Student: What is the target, and where does the binder sit on it?

Tutor: It is a protein-tyrosine-phosphatase from Vagococcus. The site spans helices and loops, with a tryptophan and two adjacent tyrosines among acidic and basic side chains. Computation, not measurement, supplies every structure and decides whether a swap strengthens, weakens or maintains binding.

Student: The target's sequence is: MTKKVLIVCLGNICRSPMAEAMLRHRIEERGLSDKIEVSSRATSNWNVGQAPHAGTRKKLAEYQIDDSGIFSEQIKSEDFETYDIILGMDKQNIKDLKRMAPLQTHDKIHLYLSVLDNQSVSEVPDPYYTGDFDETYQLLDKATNHWLDEWENE

The starting minibinder, 69 residues long, is: SNKLLKMIEKPLERFLEELKHFFEKHRHRHHHHHHDKEEAKRELKEIFEHGIQRLKKIFRYSQRKLAEQ

How do they meet?

Tutor: The binder's first helix lies against target Trp46, Tyr128 and Tyr129. Its second also touches Tyr129, and stretches from the target's basic Lys95 and Arg99 to its acidic Asp132 and Glu135. Each mutant is made from, and compared with, the best design so far, the incumbent.

Student: What does K65N do?

Tutor: It is expected to hurt. Binder Lys65, late in the second helix, forms salt bridges with target Asp132 and Glu135. Asparagine is shorter and neutral, so it probably gives up that attraction, though the mutant cannot be placed reliably on the target. Lys65 stays.

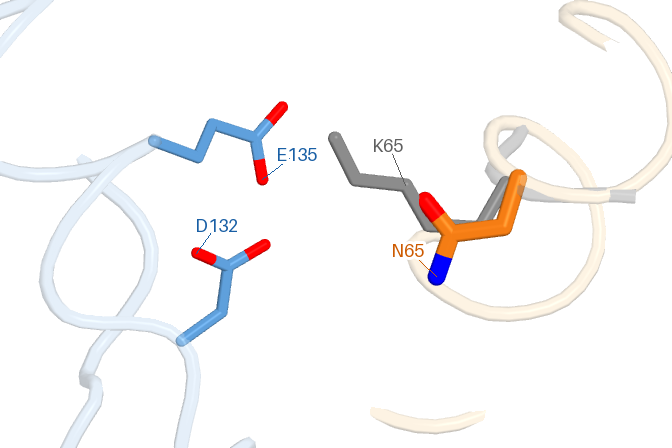
K65N laid onto the incumbent's pose, with the old side chain gray, the new one orange, and target Asp132 and Glu135 blue. In every panel, a dashed line is a polar contact in that particular model; the text counts only contacts that most of the models share.

Student: And H28E?

Tutor: Predicted affinity is about the same. Binder His28 sits in a loop with no lasting hold on the target, so there may be little to lose. The mutant's binding position is uncertain, and the swap is not kept.

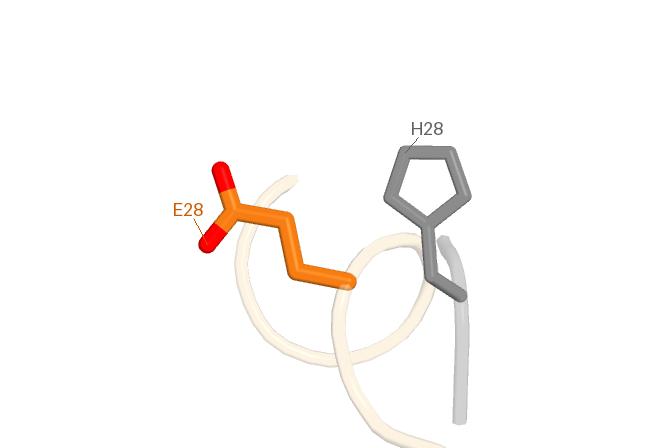
H28E laid onto the incumbent's pose, with no target residue near enough to draw.

Student: What about R64Q with K65E?

Tutor: That mutant is predicted to bind more weakly. Binder Arg64 rests against target Val121 and pairs with Glu135, beside the salt bridges of binder Lys65. No dependable pose emerges, but removing two positive charges and adding a negative one plausibly suits this acidic patch poorly. Neither swap is carried forward.

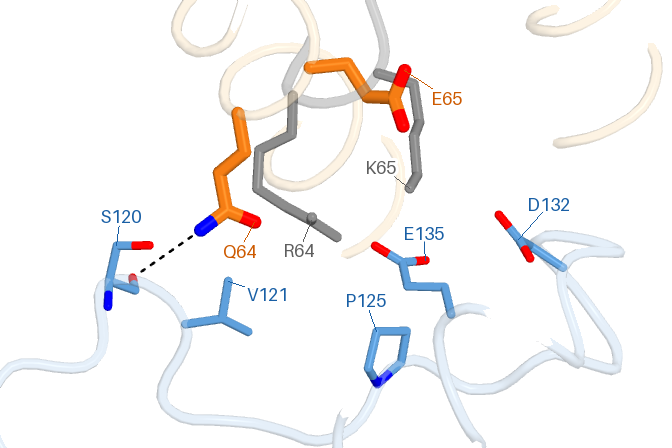
R64Q and K65E, with target residues including Val121, Asp132 and Glu135.

Student: How do E18V and Y61A fare together?

Tutor: The pair is computed to be unfavorable, so the incumbent stands. Binder Glu18, in the first helix, touches target Trp46. Binder Tyr61, in the second, lies against target Thr130 and Asp132 and hydrogen-bonds to the latter. Alanine has neither ring nor hydroxyl to do that, but the mutant's placement is unresolved, and either swap could be responsible.

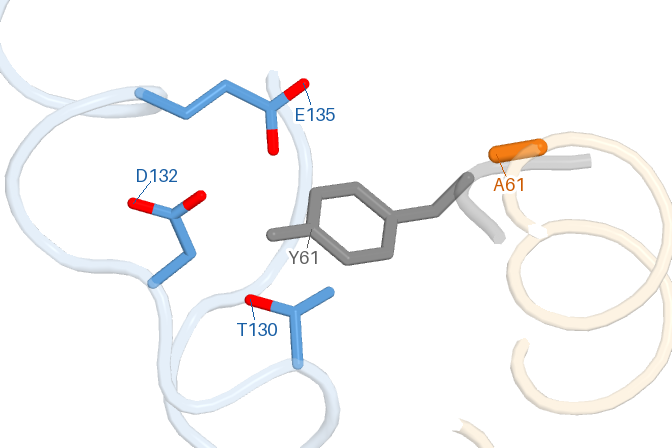
Y61A, with target Thr130, Asp132 and Glu135.

Student: What happens with R54E?

Tutor: Predicted affinity is lower. Binder Arg54, in the second helix, leans on target Tyr129. Arginine's long, positive side chain often suits an aromatic ring, whereas glutamate is shorter and could be repelled by nearby target Asp126. That is inference, since the mutant has no trustworthy pose. Arg54 remains.

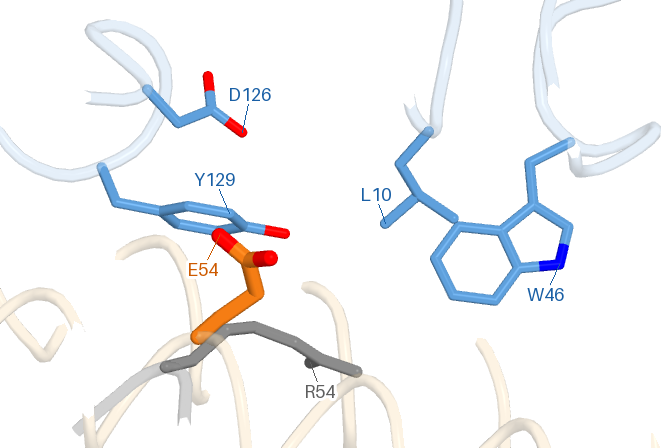
R54E, with target Leu10, Trp46, Asp126 and Tyr129.

Student: And P11A?

Tutor: It is predicted to bind far more tightly, and becomes the incumbent. Binder Ala11 sits against target Tyr129, as the proline did. The new contacts lie elsewhere: binder Met7 now meets that tyrosine, and binder Arg54 hydrogen-bonds to it. Proline cannot donate a helix's backbone hydrogen bond, so alanine may let the first helix settle more regularly beside the ring.

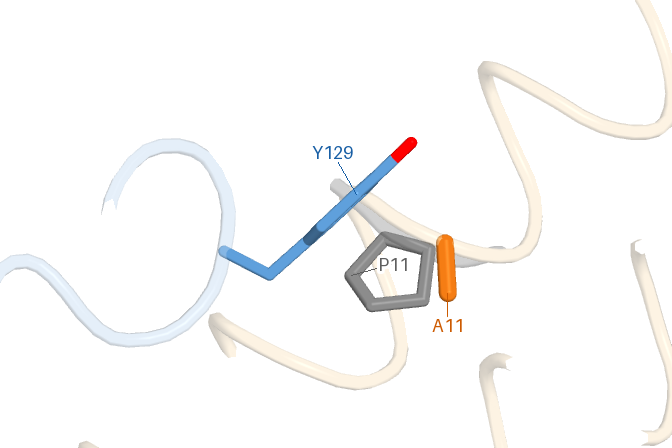
P11A, with target Tyr129.

Student: What does E49S do?

Tutor: This swap is predicted to be damaging, and is dropped. In the incumbent's second helix, Glu49 contacts target Gln92 and Lys95 and forms salt bridges with Lys95 and Arg99, despite the like charge of target Asp96 nearby. Serine only grazes Gln92 and Lys95. The lost salt bridges are the likely cost.

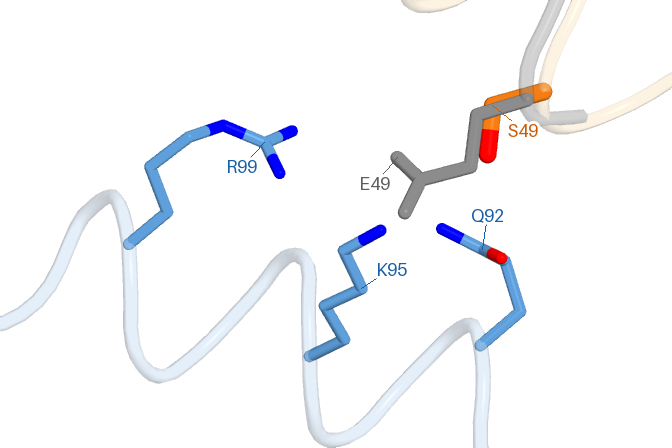
E49S, with target Gln92, Lys95 and Arg99.

Student: How about E49D with Q53H?

Tutor: Predicted affinity is much lower, and neither is kept. Binder Asp49 retains the charge but loses both salt bridges, only brushing target Lys95. A turn along the helix, binder His53 skims target Gln92, much as Gln53 did. Aspartate may simply be too short, although the histidine could share the blame.

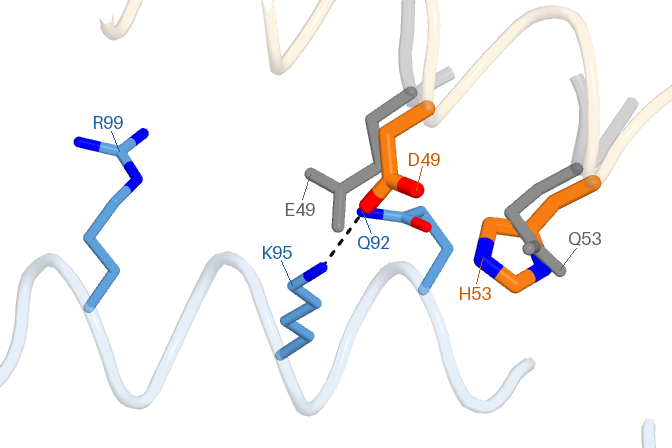
E49D and Q53H, with target Gln92, Lys95 and Arg99.

Student: What comes of R14Y?

Tutor: It is expected to hurt badly. Binder Arg14, in the first helix, has only glancing contact with target Trp46, Tyr128 and Tyr129 in the incumbent, so its contacts don't explain so large a loss. A rigid ring might fit poorly where a flexible chain can adapt, but no reliable pose confirms that. The incumbent holds.

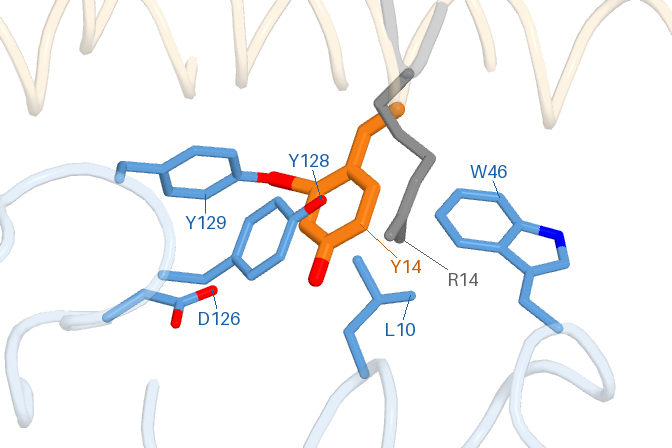
R14Y, with target residues including Trp46, Tyr128 and Tyr129.

Student: And Q53L together with R54N?

Tutor: That combination is computed to be strongly unfavorable, and is discarded. Binder Gln53 hardly reaches target Gln92, while binder Arg54 both presses on target Tyr129 and hydrogen-bonds to it. Asparagine probably lacks the reach to do the same. Still, the mutant's arrangement is uncertain, and this result cannot separate the swaps.

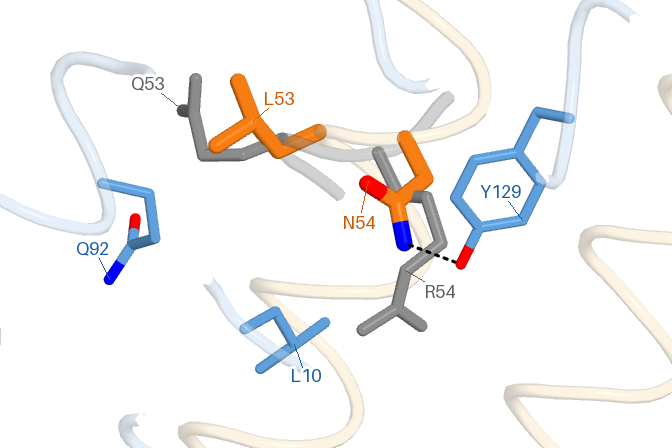
Q53L and R54N, with target Leu10, Gln92 and Tyr129.

Student: What about E46I?

Tutor: Predicted affinity is much higher, so E46I joins P11A in the incumbent. Binder Glu46, in the second helix, lies against target Arg99 and forms a salt bridge with it. Isoleucine keeps the packing without the bridge, and binder Glu49 gains a hydrogen bond to target Gln92. Perhaps a nonpolar side chain suits the arginine's hydrocarbon stem, with Glu49 already answering its charge.

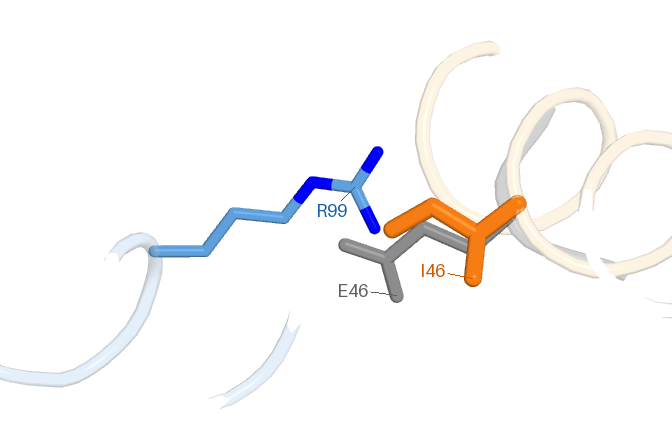
E46I, with target Arg99.

Student: What does Q53L do alone?

Tutor: The mutant is predicted to bind far more weakly, so Gln53 stays. Yet binder Leu53 makes fuller contact with target Gln92 than the glutamine did, and binder Lys57 gains a salt bridge with target Glu123. These contacts don't account for the loss. Added contact alone is evidently no guarantee of a better prediction.

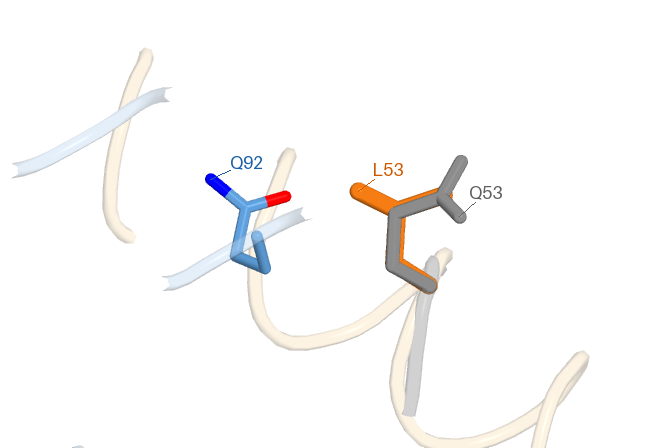
Q53L, with target Gln92.

Student: And E49R?

Tutor: It is predicted to be severely damaging. Binder Glu49 now hydrogen-bonds to target Gln92 as well as bridging to Lys95 and Arg99. The mutant has no well-defined placement, but arginine would bring positive charge to those two basic residues. Taken with serine and aspartate, this suggests that both negative charge and reach matter. Glu49 is retained.

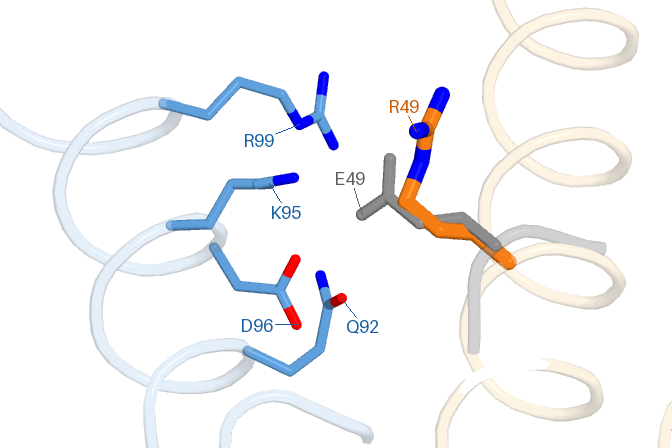
E49R, with target Gln92, Lys95, Asp96 and Arg99.

Student: How does A11E with R42P turn out?

Tutor: Together they are expected to hurt greatly, and the incumbent is unchanged. Binder Ala11 nestles against target Tyr129, where glutamate would add bulk and charge. Binder Arg42 has no consistent target contact in the incumbent, but proline could distort the second helix. Either might explain the result, and there is no convincing pose to inspect.

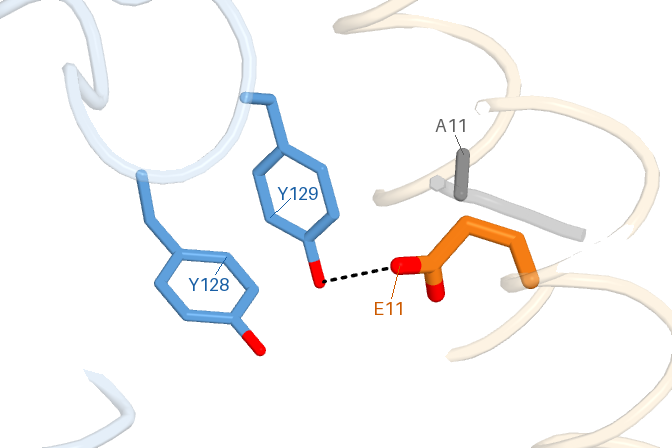
A11E, with target Tyr128 and Tyr129.

Student: What about H21R?

Tutor: It is predicted to be tolerated, with no clear gain. Histidine and arginine at this first-helix position both lie against target Trp46, and both have flat groups that can suit an aromatic ring. Binder Arg14 picks up a hydrogen bond to target Tyr128, without evident benefit. His21 stays.

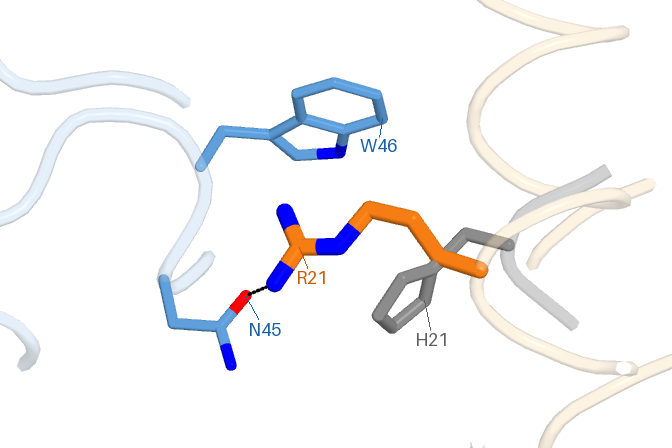
H21R, with target Asn45 and Trp46.

Student: And R14Q with K57M?

Tutor: The pair is expected to help, and both enter the incumbent. Binder Arg14 rested on target Trp46, whereas Gln14 meets Tyr129. In the second helix, Lys57 touched target Asp90, whereas Met57 lies along target Pro125, Asp126, Tyr129 and Thr130. Binder Gln53 gains packing against target Gln92, as does binder Tyr61 against target Glu135, while binder Glu49 loses its packing against Gln92 but keeps the hydrogen bond. Flexible, nonpolar methionine plausibly fits this surface well, but neither swap can be credited alone.

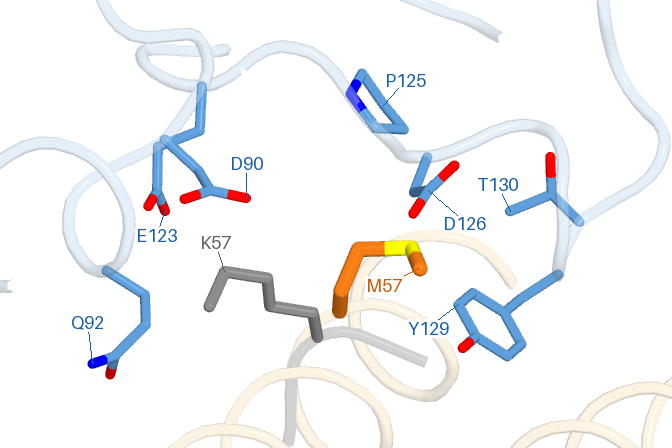
K57M, with target residues including Asp90, Pro125, Asp126, Tyr129 and Thr130.

Student: Which design is best overall?

Tutor: The one carrying P11A, R14Q, E46I and K57M. It is predicted to bind far more tightly than the start, with a confidently modelled interface.

Its sequence is: SNKLLKMIEKALEQFLEELKHFFEKHRHRHHHHHHDKEEAKRELKIIFEHGIQRLKMIFRYSQRKLAEQ

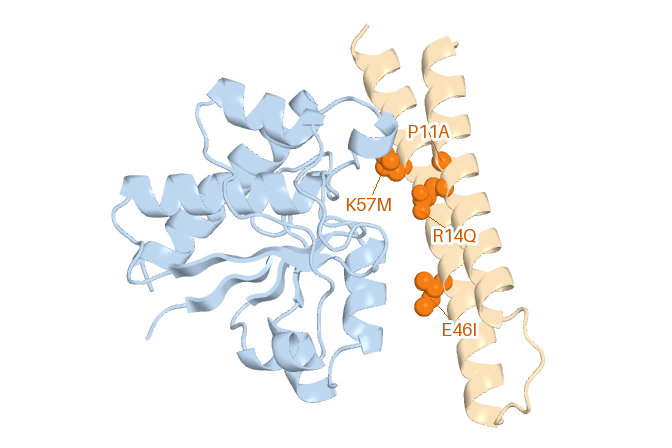
The final complex, with the target pale blue, the binder pale orange, and side chains that differ from the start as orange spheres.

Student: So what does this target want from a binder?

Tutor: The predictions favor surrounding target Tyr129 from both helices, using binder Met7, Lys10, Ala11, Gln14, Arg54, Met57 and Ile58. They prefer a small, helix-friendly residue at binder position 11 and arginine at 54, while the neutral residues at 14 and 57 are supported only as a pair. Beside target Trp46, binder position 21 accepts histidine or arginine.

At the target's Lys95 and Arg99, they favor glutamate's charge and length at binder position 49, with nonpolar isoleucine at 46. At the target's Asp132 and Glu135, they favor positive Lys65 on the binder, and probably Arg64 and Tyr61, though those two change only alongside other swaps.

They argue against proline within the helices, tyrosine at binder position 14, leucine at 53, and reversed charges at 49, 54 and probably 65.